Researcher: The target is the S-adenosylmethionine decarboxylase proenzyme from Clostridia, or possibly one domain of it: MSNSLGRHVLAEIYGCSFEILNNREEVEAIMVNAALEAGAEVREVVFHKFSPQGVSGVVVISESHLAIHTWPELGYAAVDVFTCGDQVNPWDACNYLTEQFKAGHMTATEMKRGLVEDPKEAVNL

The starting design is a 67-residue minibinder: MFLIAKYKGKIIKFYVSGKNMAMFDPEEGKYERAKSIIDEEKLEKMSDDEVVEYLESKGFEIIYRSR

Where do they meet?

Modeller: Mostly along the target's helical stretch from E25 to E37, which mixes glutamates with nonpolar residues such as A29, I30, V32 and L36. The binder lays its strands against it and also reaches target V42, V45, Y96 and Q100. Nothing here is measured in a lab; both structures and outcomes are computed predictions.

Researcher: Each mutant builds on the best design so far. What does S to A at position 17 do?

Modeller: It gives a far better predicted binder and is carried forward. On the binder's second strand, A17 still rests against target I30 and N33 and keeps the backbone hydrogen bond to Y96, while serine's side-chain bonds to Y96 and Q100 disappear. A methyl group may suit the spot beside I30 better than a hydroxyl, which is costly to remove from water.

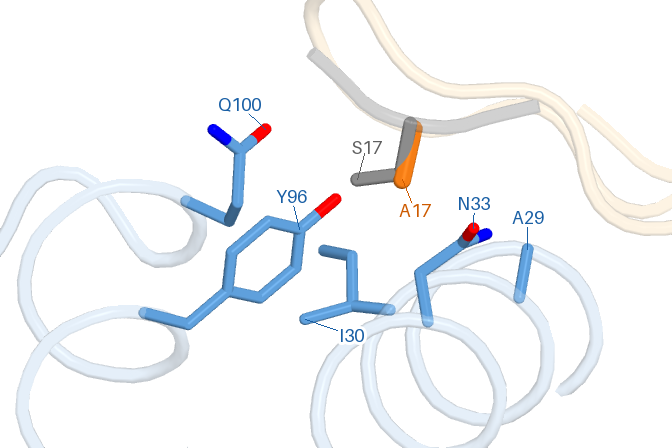
S to A at position 17, with the old side chain gray, the new one orange, and target residues including I30, N33, Y96 and Q100 blue. Here and below, any dashes link polar atoms that lie close in one sampled model; the discussion ignores those that don't recur across predictions.

Researcher: What about A to S at position 17, with R to E at position 67?

Modeller: Computed binding goes down. Serine regains its hydrogen bonds, but the binder's terminal residue loses its packing and salt bridge with target E26. Glutamate may be repelled there, though the serine alone could account for the drop.

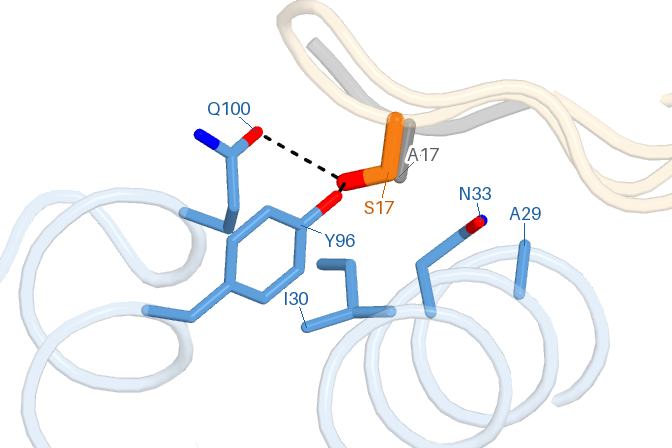
A to S at position 17, near target I30, Y96 and Q100.

Researcher: And A to M at position 22?

Modeller: That mutant is a far poorer predicted binder. A22, on the binder's third strand, only grazes target V32, N33 and L36. With methionine the binder cannot be placed reliably, perhaps because a long side chain has no room against the helix.

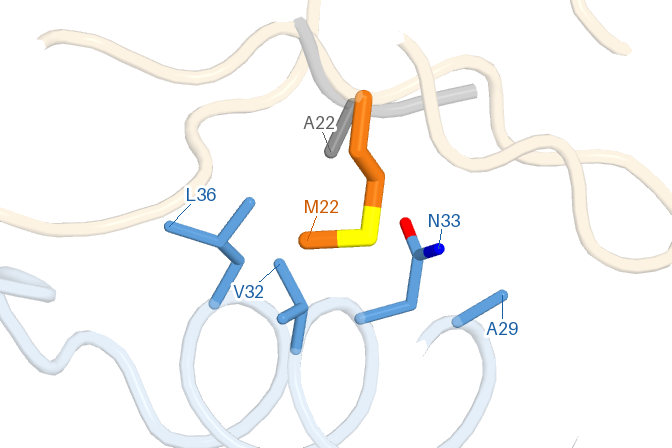
A to M at position 22, overlaid on the earlier pose beside target V32, N33 and L36.

Researcher: How about M to Y at position 1 with Y to R at position 31?

Modeller: The pair is computed to be strongly unfavorable. Binder M1 makes a backbone hydrogen bond to target E26, and binder Y31, on the fourth strand, lies against target V42 and V45. The mutant's arrangement is uncertain. A charge may suit those valines badly, but either swap could be responsible.

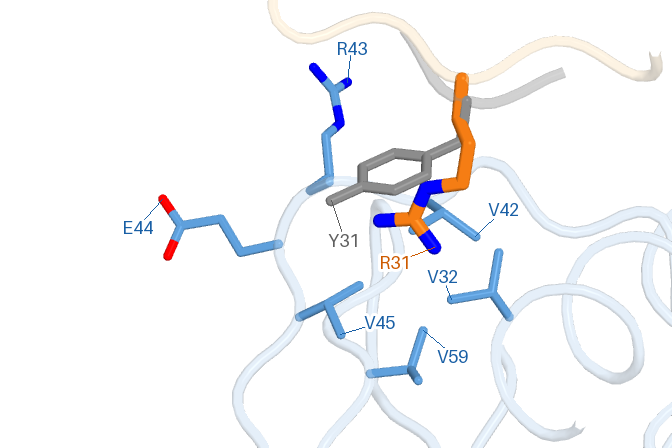
Y to R at position 31, overlaid on the earlier pose near target V42, R43 and V45.

Researcher: What happens with V to I at position 16 and A to Y at position 22?

Modeller: Computed binding falls sharply. Both original residues make only glancing contact, binder V16 with target A29 and N33, and enlarging both leaves no dependable model of the complex. Crowding is plausible, though this pair cannot show where.

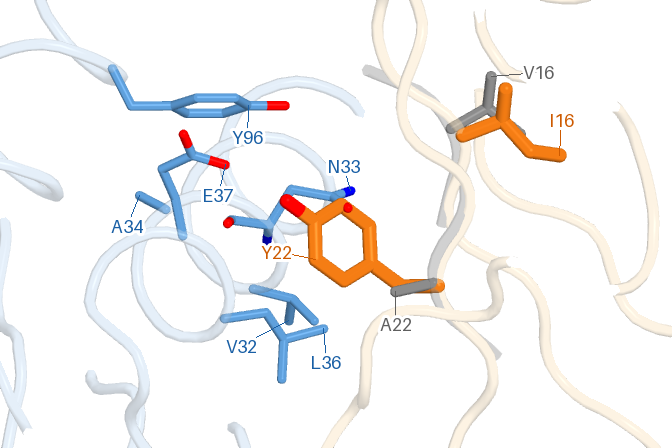
V to I at position 16 and A to Y at position 22, overlaid on the earlier pose near target V32, N33 and L36.

Researcher: And A to Y at position 22 alone?

Modeller: It too is a much poorer predicted binder, with no trustworthy placement. Tyrosine is therefore enough without the swap at position 16, probably because its ring cannot fit where alanine sits.

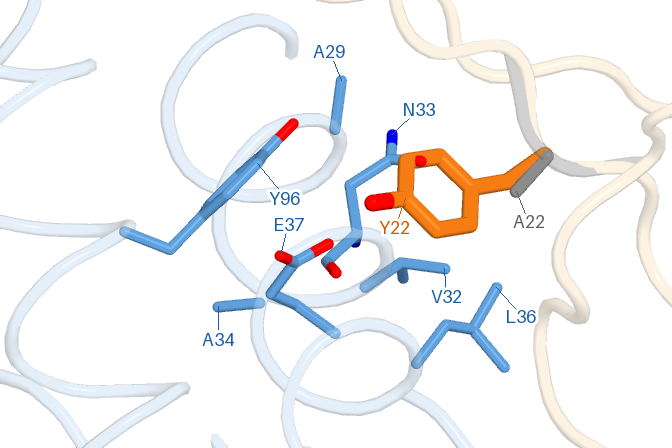
A to Y at position 22, overlaid on the earlier pose by target V32, N33 and L36.

Researcher: What about A to V at position 22?

Modeller: Computed binding again goes far down. Valine does settle against target V32, N33 and L36, and binder S66 gains a hydrogen bond to target E26, but binder N20 loses its hydrogen bond and packing with target Y96. Even modest bulk may shift the sheet, so closer local contact need not help the whole interface.

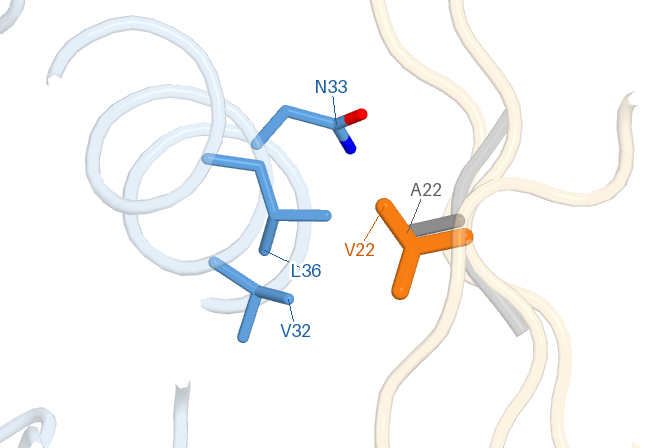
A to V at position 22, with target V32, N33 and L36.

Researcher: And A to E at position 22, with S to N at position 66?

Modeller: Together they are computed to be highly unfavorable. S66, in a binder loop, touches target E25; the mutant's contacts cannot be read with confidence. Glutamate would bring bulk and charge to position 22, which fits the crowding idea, but its effect is not isolated.

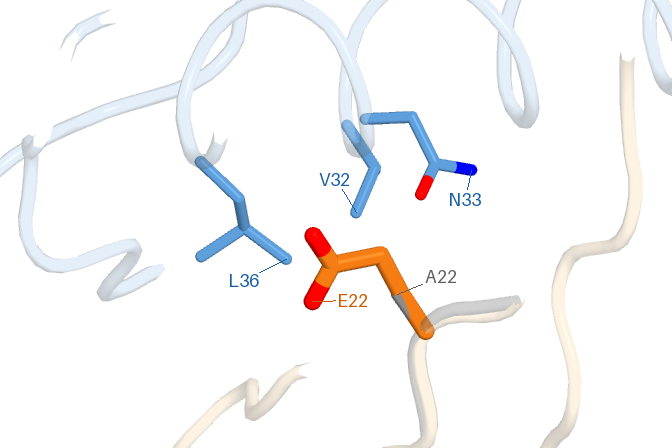
A to E at position 22, overlaid on the earlier pose against target V32, N33 and L36.

Researcher: What comes of Y to Q at position 15 with R to K at position 33?

Modeller: A far poorer predicted binder, without a reliable docking position. Binder Y15, on the second strand, covers target E28, A29 and V32. Binder R33, on the fourth, bonds to the backbone of target N33, leans on L36 and forms a salt bridge with E37. Glutamine lacks the ring, and lysine keeps the charge with fewer hydrogen-bond donors. Either loss could matter.

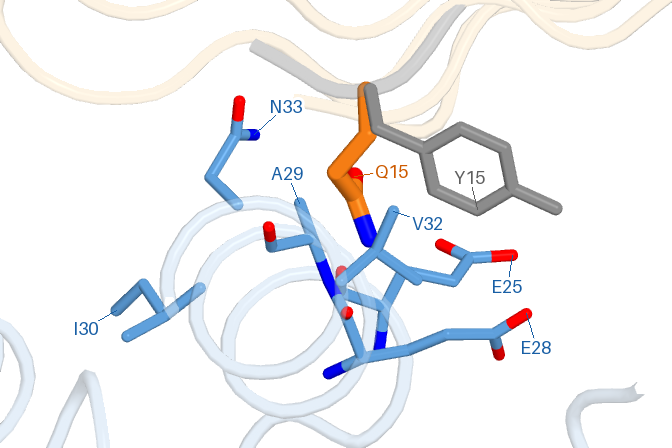
Y to Q at position 15, overlaid on the earlier pose near target E28, A29 and V32.

Researcher: How does Y to I at position 31 fare?

Modeller: Computed binding goes down. Isoleucine keeps the contact with target V42 but loses V45, suggesting that this position needs reach as well as a nonpolar surface.

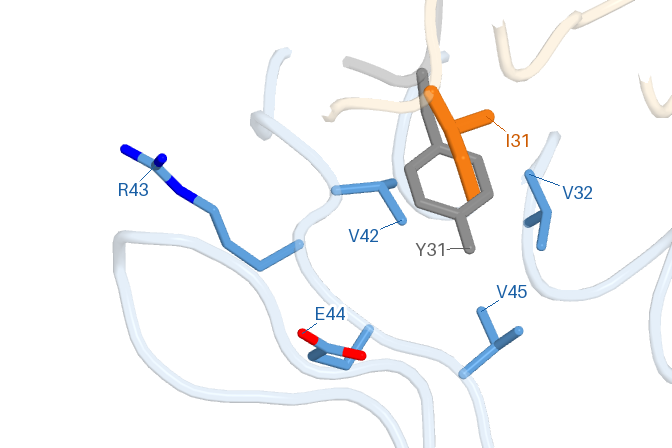
Y to I at position 31, beside target V42 and V45.

Researcher: And G to A at position 18 with G to E at position 29?

Modeller: They are computed to be very unfavorable. G18, in a binder loop, makes a backbone hydrogen bond to target Q100, while binder G29, on the fourth strand, has no lasting target contact. No convincing complex emerges for the mutant. Glycine permits backbone shapes and tight packing that other residues resist, so either swap might disturb the fold.

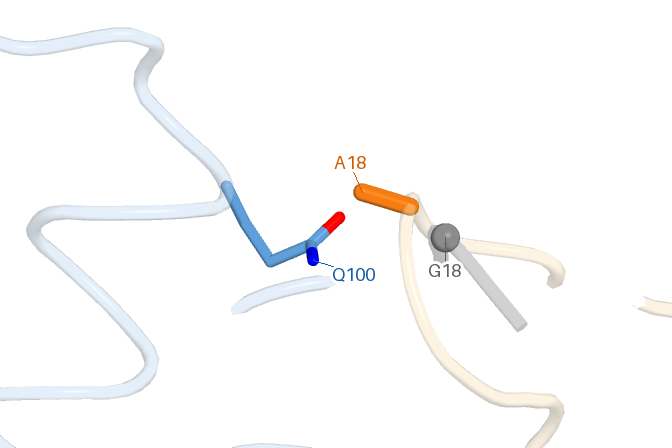
G to A at position 18, overlaid on the earlier pose next to target Q100.

Researcher: What does Y to N at position 15 do?

Modeller: Computed binding drops steeply, and the binder's placement becomes doubtful. Short, polar asparagine probably cannot replace the ring's broad contact with target E28, A29 and V32.

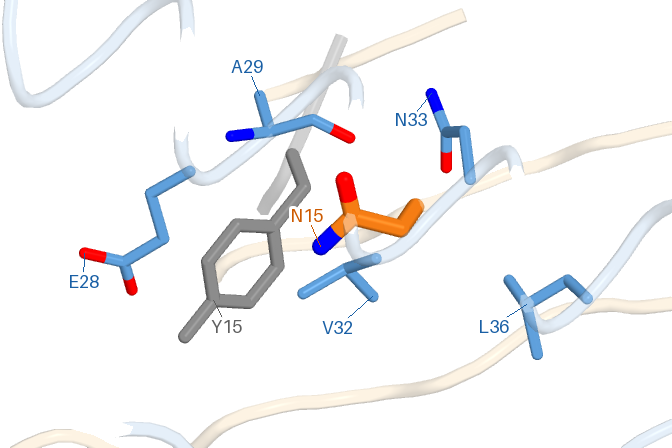
Y to N at position 15, with target E28, A29, V32 and N33.

Researcher: And R to Y at position 33?

Modeller: It makes a much poorer predicted binder, whose contacts are unresolved. Tyrosine cannot form arginine's salt bridge with target E37, and its rigid ring may fit less well along L36.

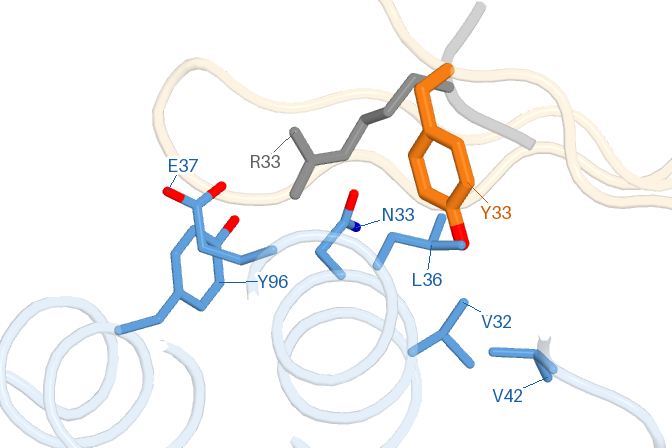
R to Y at position 33, overlaid on the earlier pose near target N33, L36 and E37.

Researcher: What about Y to F at position 15 with A to L at position 17?

Modeller: The combination is computed to be strongly unfavorable. Binder F15 retains tyrosine's contacts. Binder L17 presses on target I30 and Y96 but loses the contact with N33 and the backbone bond to Y96. Binder G18 also loses its bond to target Q100, while binder Y31 gains contact with target R43. Leucine may push the loop away, though neither swap is seen alone.

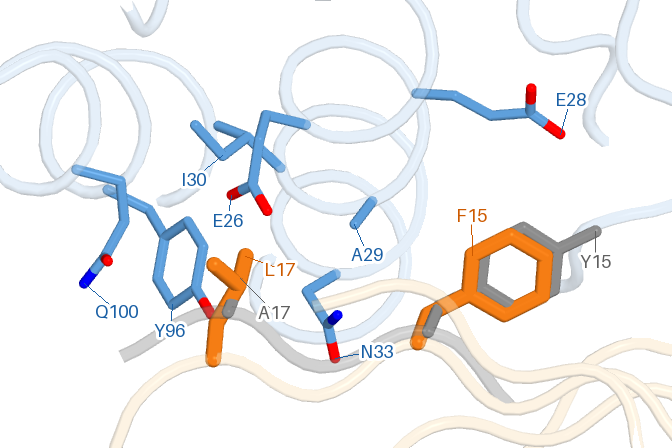
Y to F at position 15 and A to L at position 17, near target A29, I30, Y96 and Q100.

Researcher: And F to I at position 2 with I to E at position 11?

Modeller: Computed binding goes up greatly, and both swaps join A17 in the best design so far. On the binder's first strand, I2 touches target E28 as well as the E25 that phenylalanine reaches. Position 11, on the second strand, has no persistent target contact before or after. Binder N20 also trades its hydrogen bond with target Y96 for one with E37. Isoleucine may fit the helix more snugly, but the credit belongs to the pair.

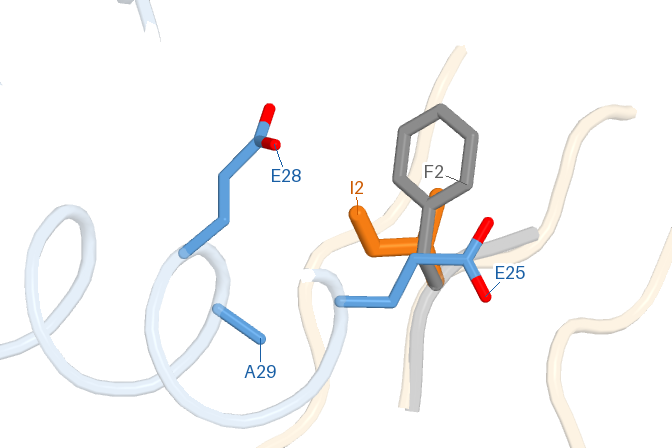
F to I at position 2, with target E25, E28 and A29.

Researcher: How does N to R at position 20 fare?

Modeller: It is a better predicted binder, and the swap is kept. This third-strand residue still lies against target N33 and Y96, and its hydrogen bond to E37 becomes a salt bridge. Binder R33 also gains a hydrogen bond to target N33. A second positive charge beside E37 plausibly explains the gain.

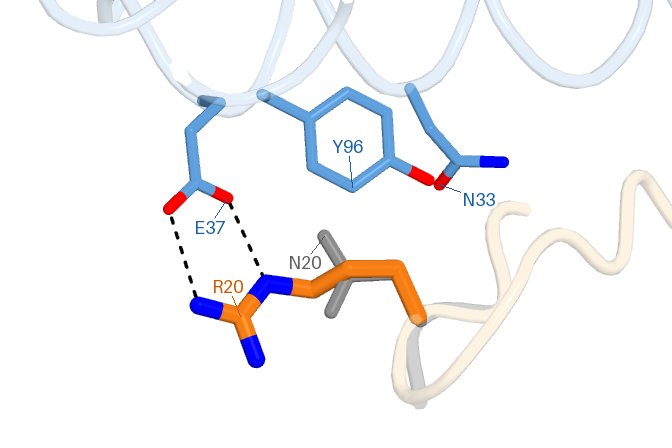
N to R at position 20, with target N33, E37 and Y96.

Researcher: And Y to H at position 15?

Modeller: Computed binding goes far down, and the mutant has no well-defined position on the target. Histidine is aromatic but smaller and more polar, so it may cover target A29 and V32 poorly.

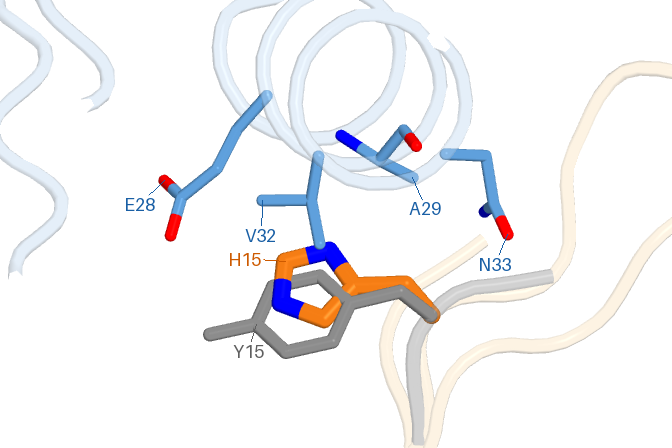
Y to H at position 15, overlaid on the earlier pose by target E28, A29 and V32.

Researcher: Which design comes out best overall?

Modeller: The one carrying I2, E11, A17 and R20, a far better predicted binder than the start, with a confidently modelled interface: MILIAKYKGKEIKFYVAGKRMAMFDPEEGKYERAKSIIDEEKLEKMSDDEVVEYLESKGFEIIYRSR

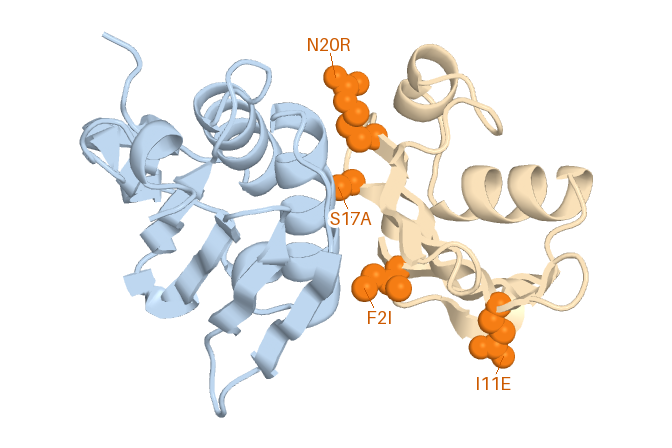
The whole final complex, with the target pale blue, the binder pale orange and the side chains that differ from the start as orange spheres.

Researcher: What does this target want from a binder?

Modeller: The predictions favor small side chains where the sheet meets the helix: alanine at binder position 17, against target I30, and at 22, facing target V32, N33 and L36. They favor large rings nearby, with binder Y15 over target A29 and V32 and binder Y31 spanning target V42 and V45. Arginines suit the acidic spots, binder R20 and R33 pairing with target E37, and binder R67 with target E26. Binder I2 and E11 are favored as a pair, and the case for keeping G18 and R67 also rests on double swaps.

The predictions argue against anything larger than alanine at binder position 22, serine and probably leucine at 17, smaller polar residues at 15, a shorter side chain like isoleucine at 31, and giving up arginine at 33.